# Minibinder trials against a bacterial reverse transcriptase domain-containing protein

The target was a reverse transcriptase domain-containing protein from Bacteria.

Target sequence: MTKASIDLQDLRRRIYVKAKAEPSWRFWGLYVHVCQMETLRATYEMAKENDGAPGIDGVTFEAIETQGVEALLEQLRGELIGRTYQPLPARRQEIPKDGGKVRVLSIPAIRDRVVEGALKLILEPVFEADFQPGSYG

Starting binder sequence: DEEEFRRDMEFMMRIGRHFARQRAEADDEDEDEIVFEDKPNGIHIAILKKTGRYIEFDPKKAEYKSYPKYRRQ

Predicted structure:
Amino acid sequence: MTKASIDLQDLRRRIYVKAKAEPSWRFWGLYVHVCQMETLRATYEMAKENDGAPGIDGVTFEAIETQGVEALLEQLRGELIGRTYQPLPARRQEIPKDGGKVRVLSIPAIRDRVVEGALKLILEPVFEADFQPGSYG
Amino acid sequence: DEEEFRRDMEFMMRIGRHFARQRAEADDEDEDEIVFEDKPNGIHIAILKKTGRYIEFDPKKAEYKSYPKYRRQ
Repeated sequence: MTKASIDLQDLRRRIYVKAKAEPSWRFWGLYVHVCQMETLRATYEMAKENDGAPGIDGVTFEAIETQGVEALLEQLRGELIGRTYQPLPARRQEIPKDGGKVRVLSIPAIRDRVVEGALKLILEPVFEADFQPGSYG
Repeated sequence: DEEEFRRDMEFMMRIGRHFARQRAEADDEDEDEIVFEDKPNGIHIAILKKTGRYIEFDPKKAEYKSYPKYRRQ
């Protein structure tokens, strides 16, 4: 686990602890954490590990790796901070399934998977703080 | 800066709603999906689909509130 990954885990732990201790406390700056390169890099690696078909822009993980992952993430960060980021439409794909039905897939561009993953990474600890594992009462 | 915070949060909610709409058009059963909704009173909500837990964002006050459970009527 890299130092950057450890720092992100520590951040998410601190968000969890704060949310659990103070459920009505104001969470200033959550969006700043969404925009951090460490967050974007982590979600990119998670998206790459899941791999999958490219979205409407046809961009593959191989192409991003060749052209420069950090350059993509820096561009995304700039767009997020400047509030100019605009997600692309997802590519719709129908896959046949049993009974003559179809399964509809929505395949986002990789850059949009990165942004969506960043939102989840930062918001999950807040949601998890309100969850009581093992609660039966 | 409270105004900057408010603009950041409105932007985050807007892109979150876009992703939620895309997921609703697919047969994707991602239990970790976050659903983004707007209340009629202007409050924004982010809901973890798996548990129903939620965050309310009031753009007029530039604050979040977190709740242990979201109970629908």

All structures and binding effects here were predicted rather than measured, and experiments might disagree.

## Trial 1: H18F

Binder H18, in the helix, lay against target P87. The change H18F was predicted to be tolerated, with no clear gain, so the starting design remained the parent. F18 reached target L88 as well as P87, while binder Q22 moved its hydrogen bond from the backbone of target L88 to that of A90. The extra contact apparently added little.

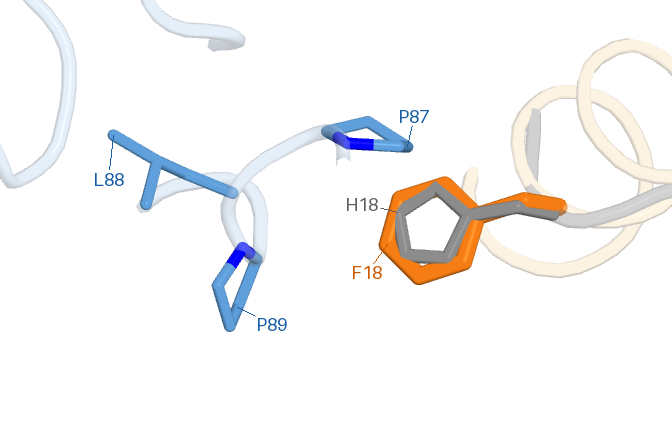
H18F near target P87, L88 and P89, with the old side chain gray, the new one orange and target residues blue. These views use one predicted model apiece and draw its polar contacts as dashes; the text counts only contacts that most of the models share.

## Trial 2: E2D and L48Q

E2D shortened a helix residue with no consistent target contact, and L48Q replaced a leucine in strand 2 that touched target F127. The calculation favored the pair, and this design became the parent. D2 grazed target R26 and W28, and Q48 stayed against F127. These small differences did not explain the gain, and neither change could be credited alone.

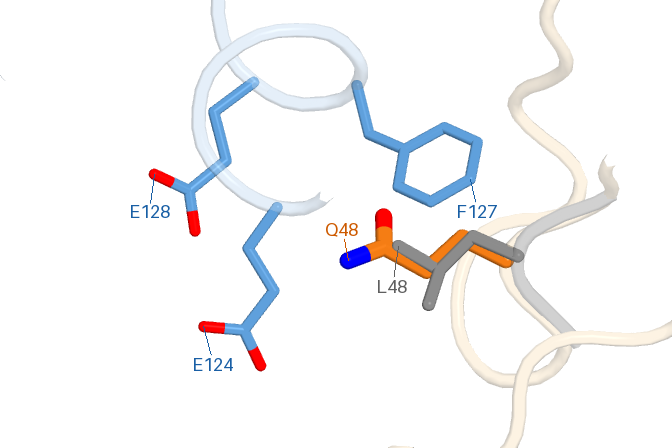
L48Q beside target E124, F127 and E128.

## Trial 3: I34T

In strand 1, binder I34 rested against target K120, L123 and F127. I34T was predicted to be harmful and was dropped. Of those partners, threonine kept only F127. The smaller, more polar side chain probably left part of this largely nonpolar patch uncovered.

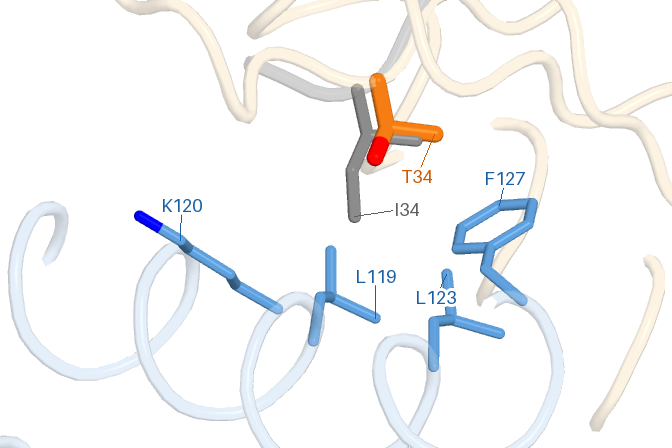
I34T with target L119, K120, L123 and F127.

## Trial 4: D28N

D28N removed the charge from a binder loop residue touching target L105. It was predicted to be harmless but no improvement, and the parent stayed. N28 kept L105, reached target S106 and hydrogen-bonded to its backbone. That bond may have done little more than replace one to water.

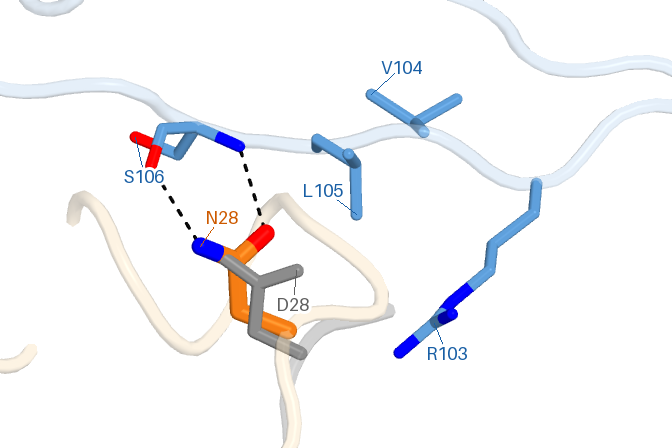
D28N alongside target R103, V104, L105 and S106.

## Trial 5: D8A

Binder D8, in the helix, touched target Y31 and formed a salt bridge with target R83. The calculation strongly disfavored D8A, which was discarded. Alanine made no lasting target contact, the binder shifted, and binder F11 lost Y31 too. The aspartate seemed to help hold the helix in place.

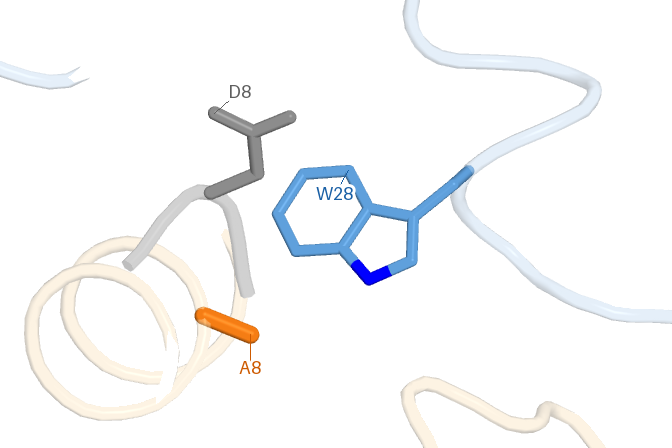
D8A near target W28, with the old binder laid onto the new pose.

## Trial 6: F5W

F5W enlarged an aromatic residue of the binder helix that lay against target W28. The predicted effect was neutral, leaving the parent unchanged. W5 kept W28 and added a hydrogen bond to the backbone of target F27. Phenylalanine probably already supplied most of what a ring could offer here.

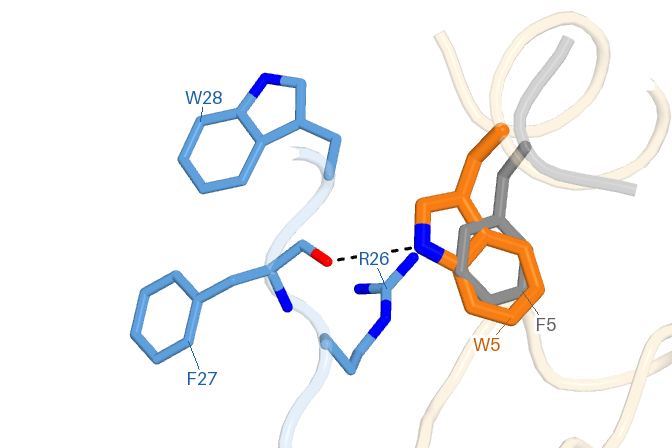
F5W next to target R26, F27 and W28.

## Trial 7: A62L

Binder A62, in strand 4, hydrogen-bonded through its backbone to target R26. A62L was predicted to be advantageous and was carried forward. L62 made a main-chain hydrogen bond with the backbone of target F27, and the backbone of binder E4 gained a bond to target R83. As both bonds used the binder's backbone, leucine may have acted indirectly, settling the strand against the target.

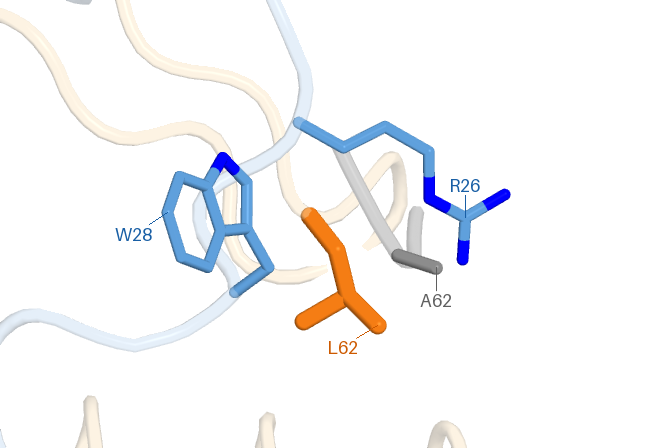
A62L near target R26 and W28.

## Trial 8: S66V and R71E

S66V altered a strand 4 serine that brushed target P23, V126 and D130, while R71E reversed the charge of a loop residue with no regular target partner. Together they were predicted to be severely damaging, and neither was kept. The binder adopted a different placement, with V66 against target F27, L30 and V126 and E71 still unengaged. Valine may have drawn the strand toward that hydrophobic patch, although this trial could not separate the changes.

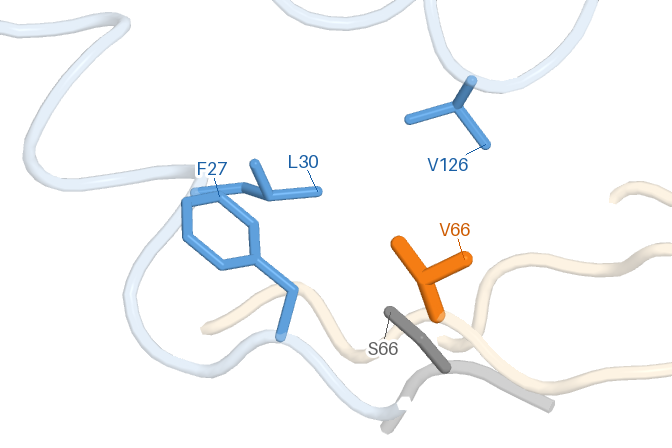
S66V with target F27, L30 and V126, the old binder superimposed on the new pose.

## Trial 9: D28E

D28E lengthened the binder's loop aspartate beside target L105. The change was predicted to be tolerated, without benefit, and was not adopted. E28 simply kept that contact. Taken with D28N, this suggested that neither charge nor exact length mattered much here.

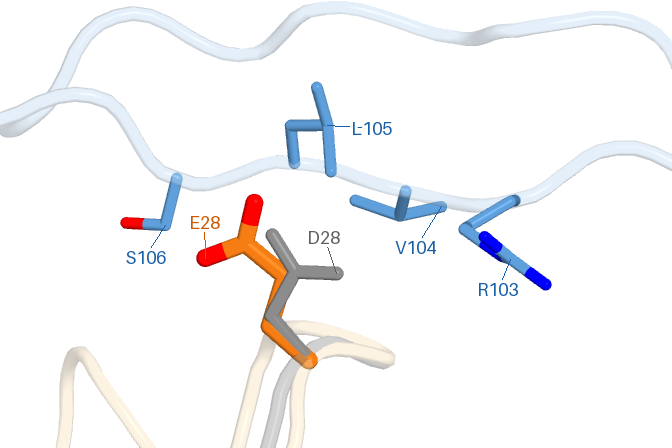
D28E alongside target R103, V104, L105 and S106.

## Trial 10: S66V

S66V was made alone, replacing the serine in light contact with target P23, V126 and D130. It was heavily disfavored by the calculation, and the parent stood. V66 settled against target F27 and V126, the binder moved, and binder D2, F5 and M12 lost contacts with target R26, W28 and F27, respectively. Valine was thus sufficient for a large loss, perhaps because its branched, nonpolar side chain could not occupy the serine's site without displacing the binder.

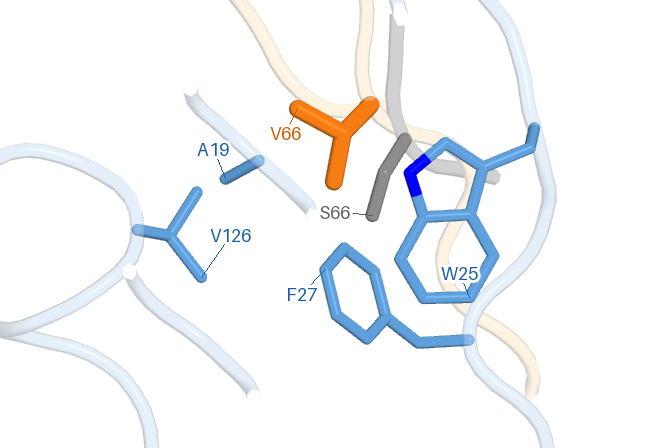
S66V among target A19, W25, F27 and V126, with the old binder laid onto the new pose.

## Trial 11: L62D

Binder L62 shared a backbone hydrogen bond with target F27. L62D was predicted to be damaging, so leucine stayed. D62 formed a salt bridge with target R26, but the backbone bond disappeared, as did the contact of binder F57 with target F27. Aspartate is a poor strand former, and the charge pair apparently could not repay the lost backbone pairing.

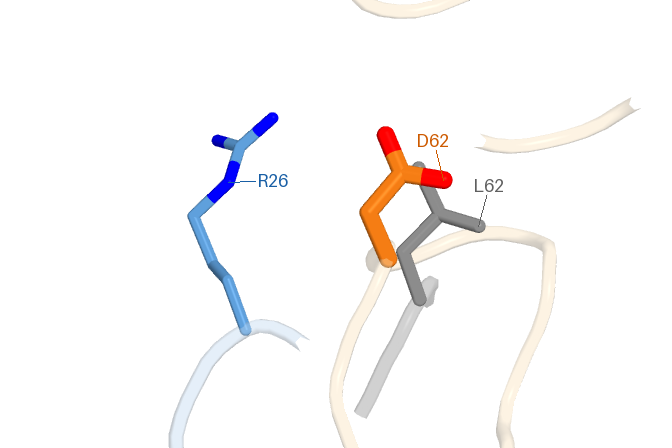
L62D beside target R26.

## Trial 12: I47A

I47A trimmed a strand 2 residue that only skimmed target F127. The calculation disfavored it, and it was set aside. A47 made the same faint contact, so the interface offered no explanation. Isoleucine may instead have supported the binder's own fold.

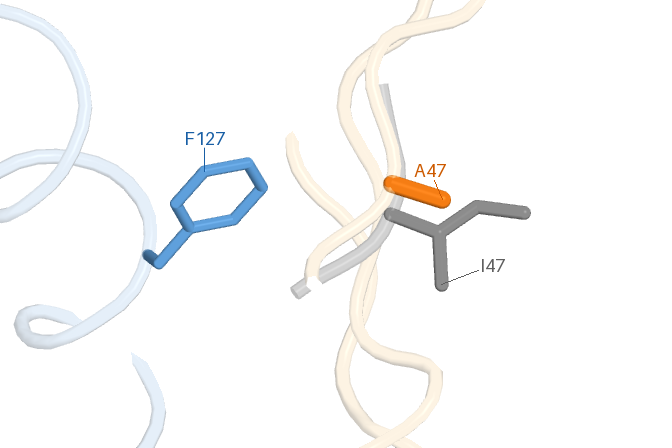
I47A near target F127.

## Trial 13: Y64R

In strand 4, binder Y64 touched target R26, F27 and V126 and paired its backbone with that of target W25. Y64R was predicted to be harmful and was not retained. Arginine nevertheless hydrogen-bonded to the target backbone at A19, E22, P23 and W25, kept F27 and V126, and formed a salt bridge with target D130. The cost of burying a charge and losing the ring and backbone pairing likely outweighed these additions.

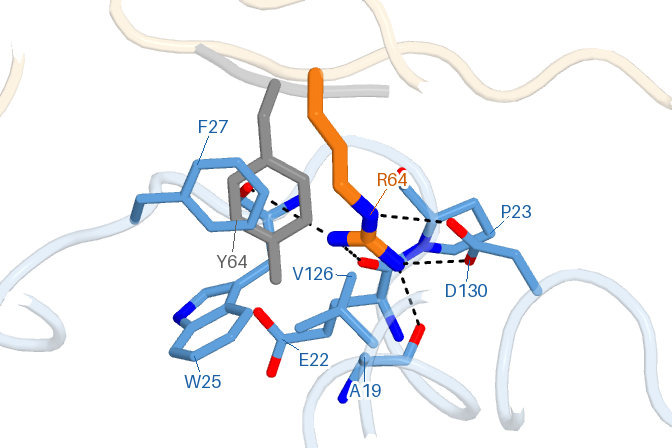
Y64R among target A19, E22, P23, W25, F27, V126 and D130.

## Trial 14: M12K

Binder M12 extended from the helix toward target F27, Y31 and L119, touching each. M12K was predicted to be very harmful and was discarded. Lysine kept Y31 and L119 but lost F27, and the backbone bonds from binder E4 and L62 to the target vanished. A charged tip was probably costly in such hydrophobic surroundings.

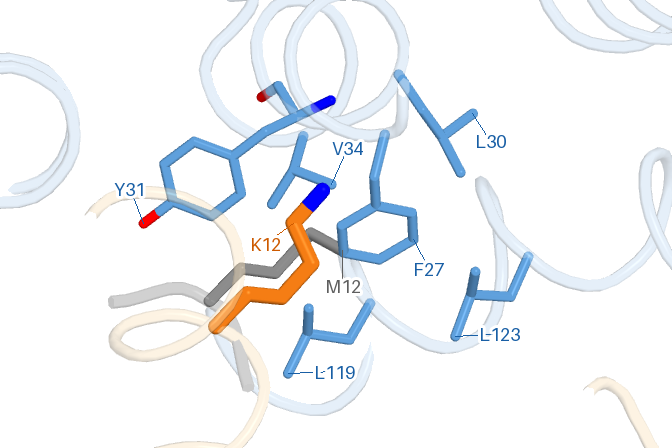
M12K with target F27, L30, Y31, V34, L119 and L123.

## Trial 15: D8E and S66V

D8E lengthened the aspartate that touched target Y31 and paired with R83, and S66V replaced the serine that grazed target P23, V126 and D130. The calculation strongly disfavored the combination, leaving the parent in place. The binder could not be positioned reliably, so no new contacts could be read. Since S66V alone had caused a large loss, the effect of D8E remained unknown.

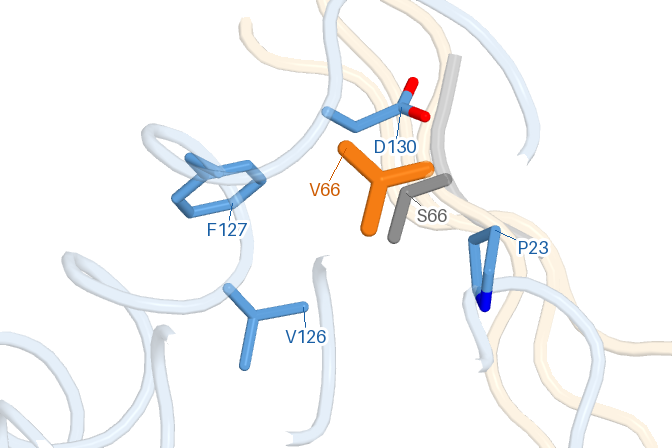
S66V near target P23, V126, F127 and D130, with the variant laid onto the parent's pose.

## Trial 16: I55T and F57E

In strand 3, binder I55 lay against target V126 and F127, and binder F57 against target F27. I55T with F57E was predicted to be highly damaging, and both were dropped. No dependable binding arrangement emerged. Making both residues polar plausibly spoiled the sheet's hydrophobic face or its fold, but their separate shares were unresolved.

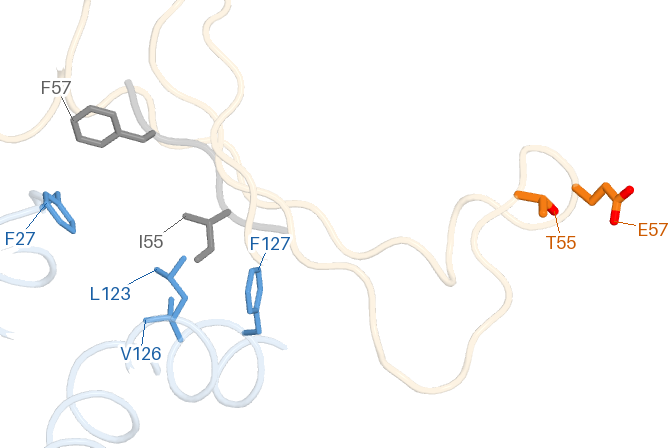
I55T and F57E near target F27, L123, V126 and F127, with the variant laid onto the parent's pose.

## Trial 17: D8R

D8R reversed the charge of the helix residue that contacted target Y31 and bridged to target R83. It was sharply disfavored by the calculation, and aspartate stayed. R8 still touched Y31, but the salt bridge was gone, along with the backbone bond from binder E4 to R83. Alanine and arginine had both removed the negative charge, which pointed to the salt bridge as the important feature.

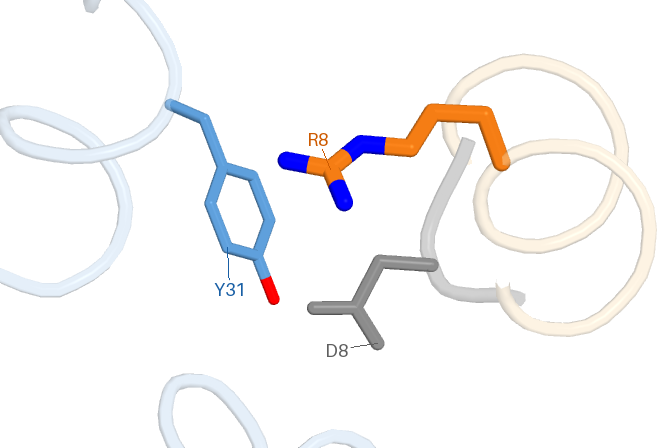
D8R beside target Y31, with the old binder superimposed on the new pose.

## Trial 18: M13L

Binder M13, in the helix, had no persistent contact with the target. M13L was predicted to be helpful and was kept. L13 also stayed off the target, but nearby contacts changed: binder F5 and M9 gained target W25, F5 lost target W28, and binder M9 and M12 lost target F27. The benefit was presumably indirect, perhaps through altered packing within the binder.

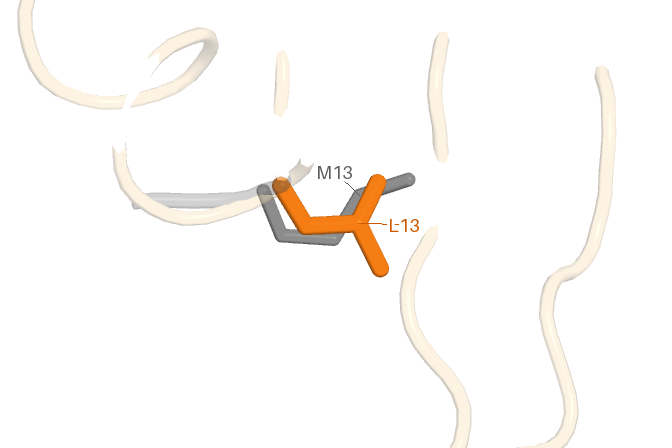
M13L, with no target residue close enough to be drawn.

## The final design and what the target favors

The best design carried E2D, M13L, L48Q and A62L. The calculation favored it by a large margin over the start and modelled its interface with confidence.

Final binder sequence: DDEEFRRDMEFMLRIGRHFARQRAEADDEDEDEIVFEDKPNGIHIAIQKKTGRYIEFDPKKLEYKSYPKYRRQ

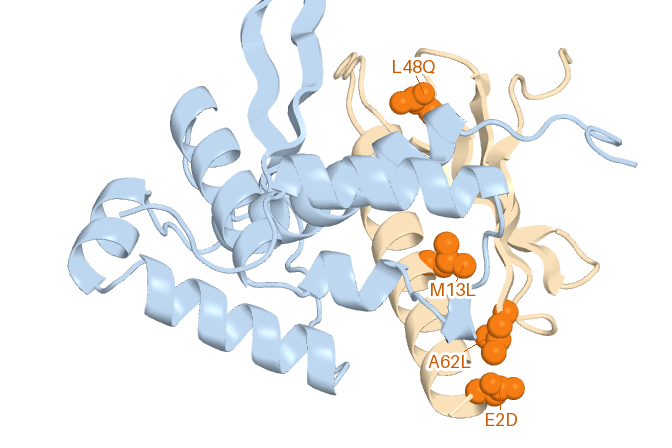
The whole final complex, with the target pale blue, the binder pale orange and side chains that differ from the start as orange spheres.

On the binder helix, the predictions favored aspartate at position 8, paired with target R83, and a nonpolar side chain at 12, where methionine finally lay among target W25, L30, Y31 and L119. Leucine was preferred to methionine at 13, outside the interface. Binder F11, I15 and F19 extended the contact across target Y85, P87 and V115, though they were never varied.

On the sheet, the predictions favored hydrophobic cover for target L123, V126 and F127, supplied by binder I34 and probably I55, with isoleucine retained at 47. Strand 4 did best with leucine at 62, tyrosine at 64 and a small, polar serine at 66, whose backbones paired with target W25, P23 and F131, respectively, in the final model.

The changes to avoid, by these predictions, were removing the acid at 8, placing lysine at 12, aspartate at 62, arginine at 64 or valine at 66, shrinking 47, and making 34, or 55 and 57 together, polar. Binder positions 5, 18 and 28 tolerated the substitutions tried, but added contacts there brought no gain in predicted binding.